Designing a nanobody against S-adenosyl-L-homocysteine hydrolase

The target is S-adenosyl-L-homocysteine hydrolase from Erythrobacteraceae, possibly a single domain of it: MKQNGWVAAALSVAALVAPVKAQAAPGDDAEKVRRLDIMLMVSALRCRNTADGFQDDYNRFSSEHLNELNASAGTLKRSLEARYGAAGAKRELDRMSVSMANAYGQGHPWLGCHELKEATQGLAGNHAPGALLSAAEELLGDSGRSSLVAGY

The starting nanobody, numbered sequentially rather than by an antibody scheme: QVQLVESGGGLVQAGDSLRLSCAASGLISSLKVMGWFRQAPGREREFVASIFLRSGRTYGTDSVKGRFAISRDNAKNTMYLQMNSLKPEDTAVYYCAASEIPGIPGSIDYWGQGTQVTVSS

Modelled complex:
């Protein structure tokens, strides 16, 4: 007894049962990656005169991920242009960059300079697809869509 | 909607070990990070260790690295801090803490009442 007209149907049904939607808009993911970059950048500056200075590690992280970081900045810019026009997007990008730098320049509540150094070193060598987005979501939360974390 | 209750504090001698527990209850599925902070008399509360709940990734401050280990038992909704090679400077009230949004400076959503750890020389 081999059952199994069901095996052929399973392949077809899996396509039909796929979850309805991937929710993150490209601008939302780009904002998360941009937030991660700004957080690491200002933290490297804040920590530079401590035993856990990591400016060289941030520079390596930035160099190793330059294409993705630039692509994310470009995607965020285009997303804002679609919503606000070119002049509006420029104002929003400036506001966001200042707000993020001010927020993260004061420190991360769960990570000190040592931990941020270790995270930056680990990310510099991590080229797995989605690694930066995953780290942003874990370390900073899912704030790309929420106005509750405006200014962060 | 989240309650955190610490236990396991006490008086020990330098070099001893101690294990703190933090039991979480309520709407805990929204938590993203849990951890331990401590406050010695006359000092500001300081970060000790954290665990990010999705990845299991942990971080610990330099003064406790190699001596303290944070872990979590998901089945019991309990986080632990294993403290080895205790020193008098580890004397403090230890607080369990948790957050739904880890990256907001100065905003930790939930705190326990604290448990005293005293390390005599």
């Amino acid at each position: 007894m081999k059952q199994n007209g069901w095996v052929a149907a399973a392949l077809s049904v899996a396509a039909l049962v796929a979850p309805v939607k991937a929710q993150a808009a490209p601008g939302d993911d780009a904002e998360k990656v941009r937030r991660l970059d700004i957080m690491l950048m200002v933290s490297a500056l804040r920590c530079r005169n401590t035993a856990d200075g990591f400016q060289d590690d941030y520079n390596r992280f930035s160099s190793e991920h330059l294409n993705e970081l630039n692509a994310s900045a470009g995607t965020l810019k285009r997303s804002l242009e679609a919503r606000y026009g070119a002049a509006g997007a420029k104002r929003e990008l400036d506001r966001m960059s200042v707000s993020m730098a001010n927020a993260y320049g004061q420190g991360h509540p769960w990570l000190g300079c040592h931990e941020l150094k270790e995270a930056t070193q680990g990310l510099a060598g991590n080229h797995a697809p989605g690694a930066l987005l995953s780290a942003a979501e874990e370390l900073l939360g899912d704030s790309g869509r929420s106005s509750l974390v405006a200014g962060y | 909607q989240v309650q955190l209750v610490e236990s396991g504090g006490g008086l020990v001698q330098a070099g001893d070990s101690l294990r703190l527990s933090c039991a979480a209850s309520g709407l805990i599925s929204s938590l993203k990070v849990m951890g331990w902070f401590r406050q010695a008399p006359g000092r500001e509360r300081e970060f000790v260790a954290s665990i990010f709940l999705r990845s299991g990734r942990t971080y610990g401050t330099d003064s406790v690295k190699g001596r303290f280990a944070i872990s979590r038992d998901n089945a019991k909704n309990t986080m632990y801090l294993q403290m080895n090679s205790l020193k008098p400077e580890d004397t403090a009230v230890y607080y369990c803490a948790a957050s739904e949004i880890p990256g907001i400076p100065g905003s930790i959503d939930y705190w326990g009442q604290g448990t005293q750890v005293t390390v005599s020389s």

Effects on binding are predicted from modelled interfaces, so structures and outcomes alike are computed, not measured.

1. What happens when the binder takes V33A/S99T, trimming a side chain in CDR1 and adding a methyl group in CDR3? The pair is predicted to impair binding, and the starting design remains the running best. Binder V33 and S99 both rest against target W110 beforehand, but the candidate cannot be placed reliably on the target. The fit around that tryptophan may be disturbed, though either swap could be responsible.

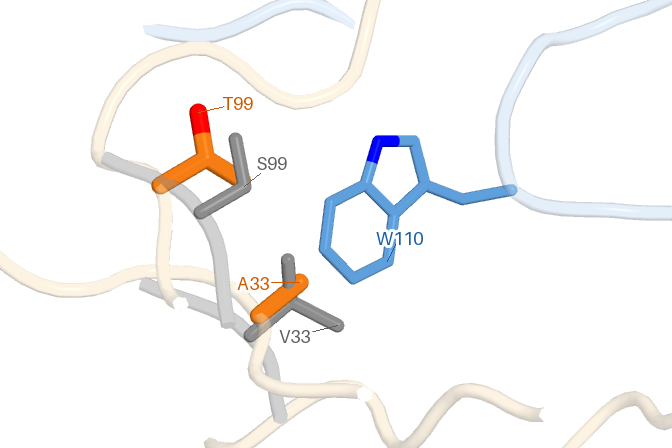
V33A/S99T beside target W110, with old side chains in gray, new ones in orange and target residues in blue. Only one of the repeated predictions is pictured each time, with dashes for its possible hydrogen bonds; only those that persist from model to model count as bonds in the text.

2. How does the binder fare with R54K/I104P, one swap in CDR2 and one in CDR3? It is predicted to bind more tightly and becomes the running best, carrying both swaps forward. Binder R54 had a salt bridge to target E137, while K54 finds no lasting partner. Binder I104 lay against target V149 and Y152, whereas P104 meets target Y104, H108 and P109. Binder S99 also gains a hydrogen bond to target W110. Proline may stiffen CDR3 in a shape that suits this patch, but neither swap is tested alone.

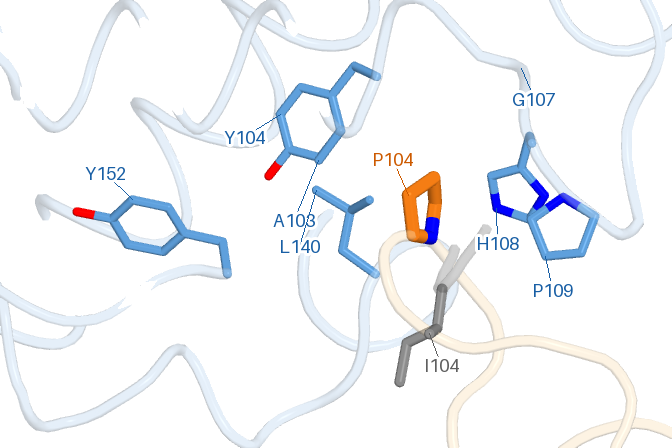
I104P with target residues including Y104, H108, P109 and Y152.

3. What does G35S, a small polar addition to the binder's CDR1, do? It is expected to reduce affinity sharply and is dropped. Binder G35 just grazes target W110, and with serine no dependable bound arrangement emerges. Since glycine has no side chain, its value may be the room it leaves for the tryptophan.

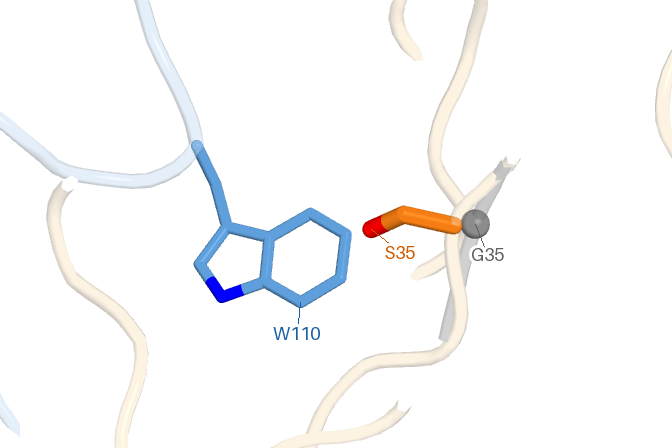
G35S overlaid on the earlier pose, next to target W110.

4. How does the binder respond to another CDR3 proline, S99P? This candidate is a far poorer predicted binder than the running best. Binder S99 both touches and hydrogen-bonds to target W110, while the proline variant has no clear placement. Proline removes the hydroxyl and the backbone NH and restricts the loop's shape, any of which could matter here.

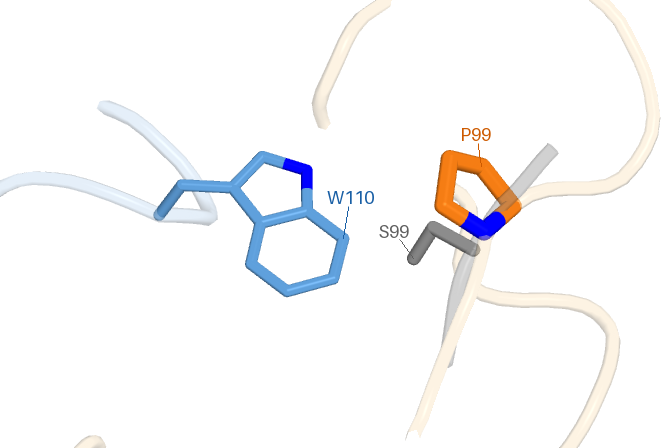
S99P beside target W110.

5. Does R57K, which keeps a positive charge in the binder's CDR2, make a difference? The candidate is predicted to bind more weakly, so arginine stays. The salt bridge from binder R57 to target E138 disappears and K57 makes no consistent contact, although binder P104 picks up target L140. Lysine probably lacks the reach and the forked geometry with which arginine engages this carboxylate.

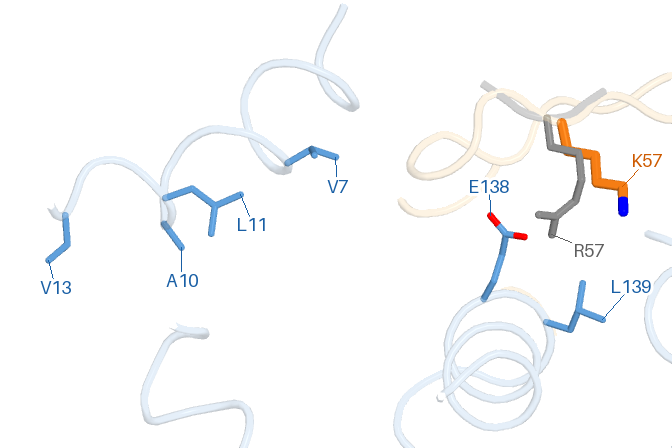
R57K with target E138 and L139, along with V7, A10, L11 and V13.

6. What about an aromatic ring in the binder's CDR1, through G35F? The swap is predicted to impair binding severely and is set aside. The light touch between binder G35 and target W110 gives way to a complex that cannot be modelled with confidence. A small polar residue and a large nonpolar one both fare badly here, which points to a shortage of space.

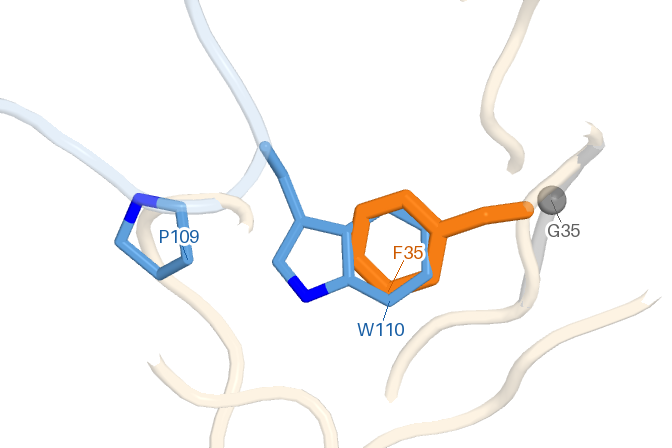
G35F superimposed on the earlier pose, near target P109 and W110.

7. What follows from F52Y/S99R, which adds a hydroxyl to the binder's CDR2 and a long, charged side chain to CDR3? Much weaker binding is predicted, and neither swap is kept. In the running best, binder F52 nestles among target L111, E138 and L139, and binder S99 engages target W110. The candidate's own contacts are too uncertain to read. Arginine may crowd the tryptophan, or the hydroxyl may sit poorly among the leucines.

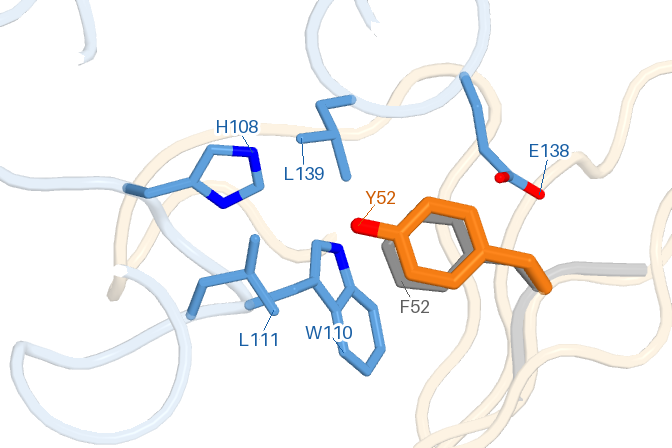
F52Y laid onto the earlier pose, among target H108, W110, L111, E138 and L139.

8. And if that tyrosine comes with a different CDR3 swap, as F52Y/G106P? This too is expected to reduce affinity greatly, leaving the running best in place. Binder G106 only brushes target P109 beforehand, and afterwards no trustworthy pose remains. The recurrence of F52Y makes it a suspect, but replacing a flexible glycine with proline could distort CDR3 by itself.

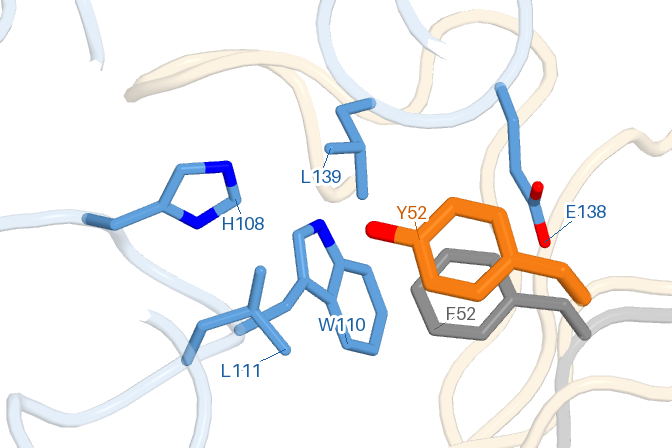
F52Y with target H108, W110, L111, E138 and L139.

9. What comes of giving two of the binder's CDR3 glycines side chains, with G103N/G106L? The result is a much poorer predicted binder and is discarded. Binder G103 had a backbone-to-backbone hydrogen bond with target L139, while N103 leans on target L140 instead. Binder L106 meets target P109 more fully than glycine did. The pose shifts, bringing binder F52 against target W110 and letting binder S50 hydrogen-bond to that residue's backbone. Meanwhile, binder K65 loses its salt bridge to target E118, and binder S99 its hydrogen bond to W110. The new contacts apparently cannot repay these losses.

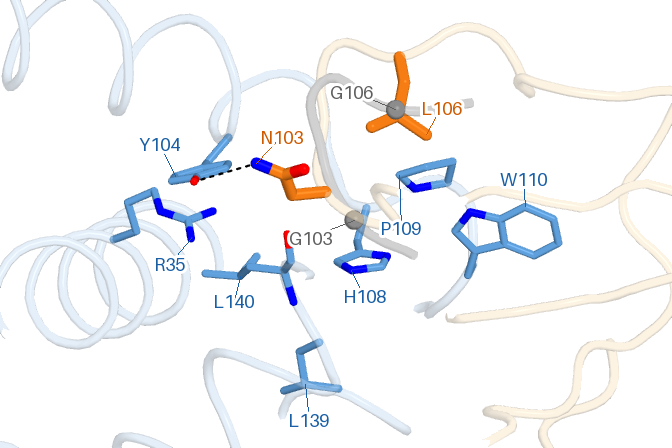
G103N/G106L with target residues including P109, W110, L139 and L140.

10. Does a larger ring in the binder's CDR2, Y59W, change anything? Predicted binding is about the same, and the running best keeps tyrosine. Binder W59 retains the contacts with target L111 and E115 and extends to A119. Elsewhere, binder R57 loses its salt bridge to target E138, and binder P104 trades target P109 for L140. The gains and losses plausibly cancel.

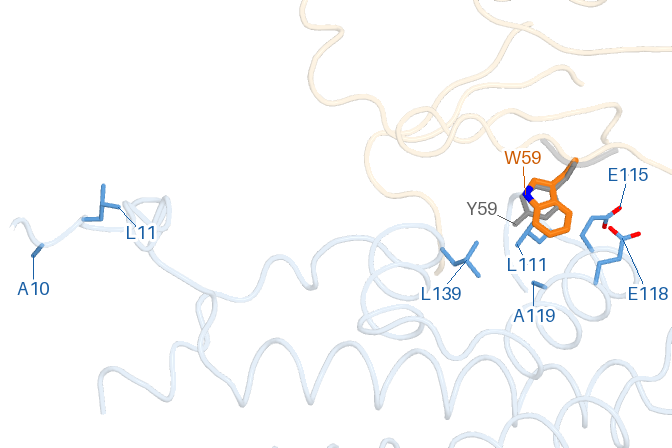
Y59W with target residues including L111, E115, E118 and A119.

11. How does a lysine in the binder's CDR3, S99K, work out? The candidate is predicted to bind far more weakly and goes no further. Serine's close, hydrogen-bonded contact with target W110 is replaced by an unresolved interface. Lysine can interact favorably with aromatic rings, but this site may be too confined for a long, charged chain.

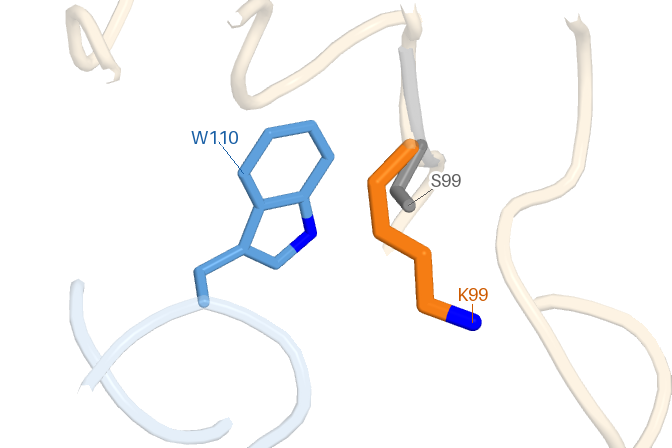
S99K overlaid on the earlier pose, beside target W110.

12. What is the effect of P104S in the binder's CDR3? It is expected to reduce affinity, so proline is retained. Binder P104 sits against target Y104, H108 and P109, whereas serine merely skims Y104 and P109. The backbone of binder G103 gains a hydrogen bond to target Y104, and binder P105 reaches target A103. However, binder P102 leaves target L139 and L140, and binder S99 loses its hydrogen bond to target W110. Proline thus seems both to supply contact surface and to organize the surrounding loop.

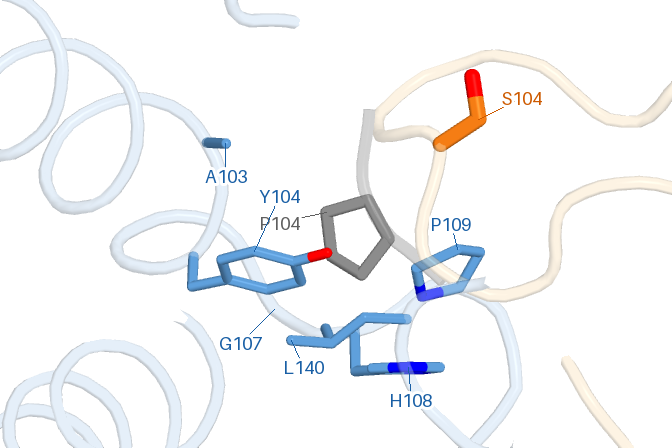
P104S with target A103, Y104, G107, H108, P109 and L140.

13. Where does G35S/P104N, placing polar residues in the binder's CDR1 and CDR3, lead? It is predicted to impair binding heavily and is not carried forward. Binder G35 bordered target W110, and binder P104 covered target Y104, H108 and P109, but this candidate has no credible bound position. G35S alone already brings a large penalty, so the asparagine's share is unknown.

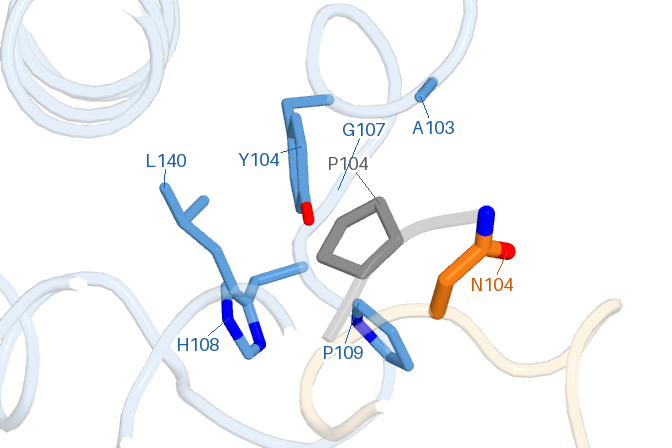
P104N with target residues including Y104, H108 and P109.

14. What if the binder's CDR2 exchanges a ring for an amide, in F52N? A large loss of affinity is expected, and phenylalanine stays. Binder F52 spans target L111, E138 and L139, while the asparagine variant cannot be positioned with any assurance. This single swap suggests that the two target leucines need a broad, nonpolar partner.

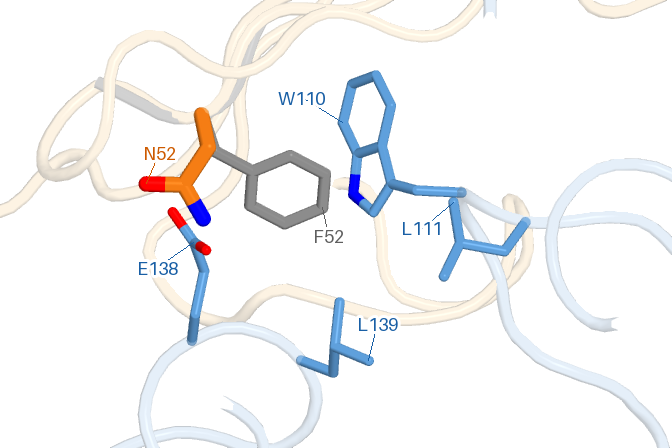
F52N superimposed on the earlier pose, with target W110, L111, E138 and L139.

15. How does T58I, a more hydrophobic side chain in the binder's CDR2, compare? It is predicted to improve binding and joins R54K/I104P in the new running best. Neither threonine nor isoleucine makes a persistent target contact here, although binder F47 now meets target E115. An indirect adjustment is possible, but the contacts do not clearly explain the gain.

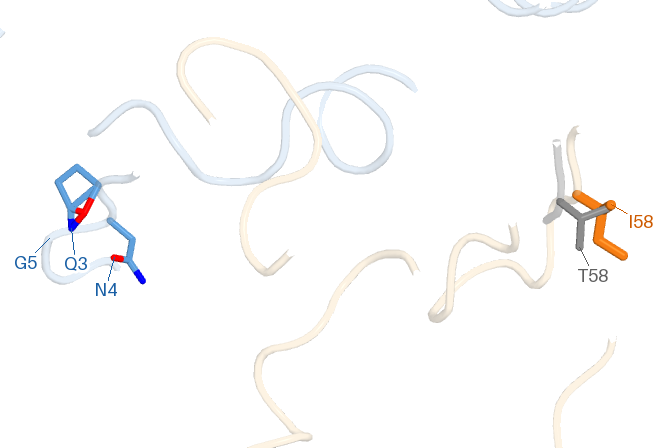
T58I with target Q3, N4 and G5.

16. What happens when I108G removes a side chain from the binder's CDR3? The candidate is a far poorer predicted binder, so isoleucine remains. Binder I108 presses against target W110, and glycine offers no lasting contact. The pose moves and binder F47 reaches W110, but the hydrogen bonds from binder S99 to target W110 and from binder G103 to target L139 vanish. Binder P104 also parts from target H108. Isoleucine probably helps hold the whole loop in register.

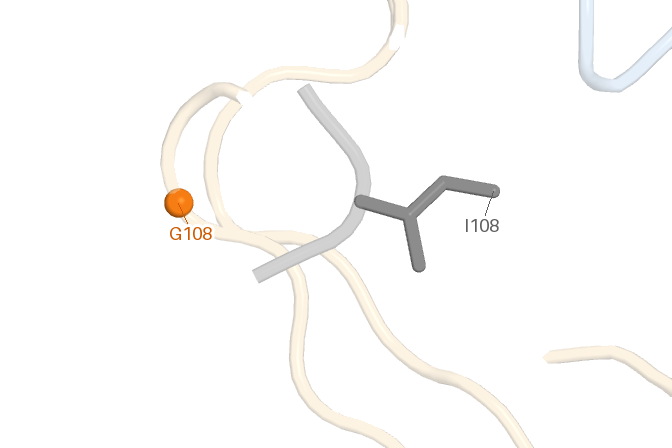
I108G with the old binder laid onto the new pose and no target residue near enough to draw.

17. What results from A97T/D109G, at the two ends of the binder's CDR3? Together the swaps are expected to reduce affinity steeply, and the running best stands. Binder A97 abuts target W110, while binder D109 has no regular target partner. The candidate yields no convincing complex. Threonine may crowd the tryptophan, or glycine may loosen the base of the loop, and the two effects cannot be separated.

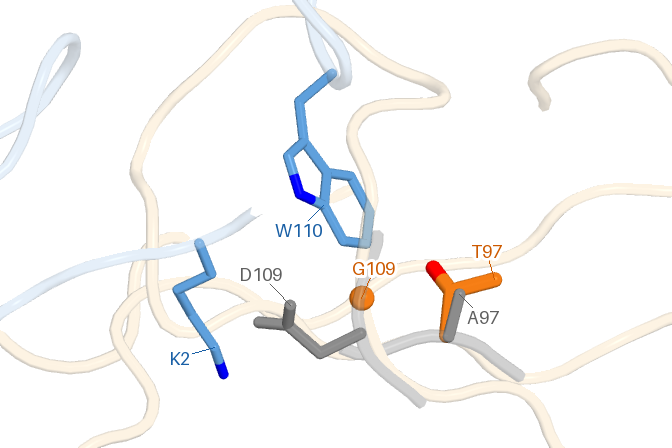
A97T/D109G overlaid on the earlier pose, with target K2 and W110.

The best design overall carries R54K/T58I/I104P and is predicted to bind far more tightly than the starting nanobody, with moderate confidence in its modelled interface.

Its sequence is: QVQLVESGGGLVQAGDSLRLSCAASGLISSLKVMGWFRQAPGREREFVASIFLKSGRIYGTDSVKGRFAISRDNAKNTMYLQMNSLKPEDTAVYYCAASEIPGPPGSIDYWGQGTQVTVSS

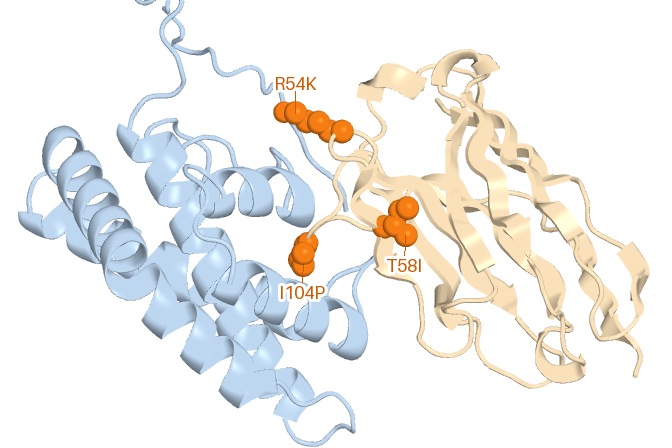
The whole final complex, with the target in pale blue, the binder in pale orange and side chains that differ from the start as orange spheres.

The predictions favor a close-fitting pocket around target W110, lined by binder V33, F37, S50, A97, S99 and I108. On the binder, this means glycine at 35, apparently to leave room, a small hydrogen-bonding serine at 99 and a substantial nonpolar side chain at 108.

Beside that pocket, they favor phenylalanine at binder position 52 against target L111 and L139, and arginine at binder position 57, which joins S55 in engaging target E138. Either tyrosine or tryptophan serves at binder position 59 against target L111 and E115, while framework K65 on the binder pairs with target E118. In CDR3, the favored shape sets binder P104 against target A103, Y104, H108 and P109, lays binder P102 along target L139 to G141, and bonds the backbone of binder G103 to target L139. Isoleucine is preferred to threonine at binder position 58, for reasons that remain unclear.

The predictions argue against filling binder position 35, putting proline or a long, charged residue at 99, or stripping the nonpolar side chains from 52 and 108. Replacing the binder's glycines at 103 and 106 also looks risky, although that evidence comes only from paired swaps.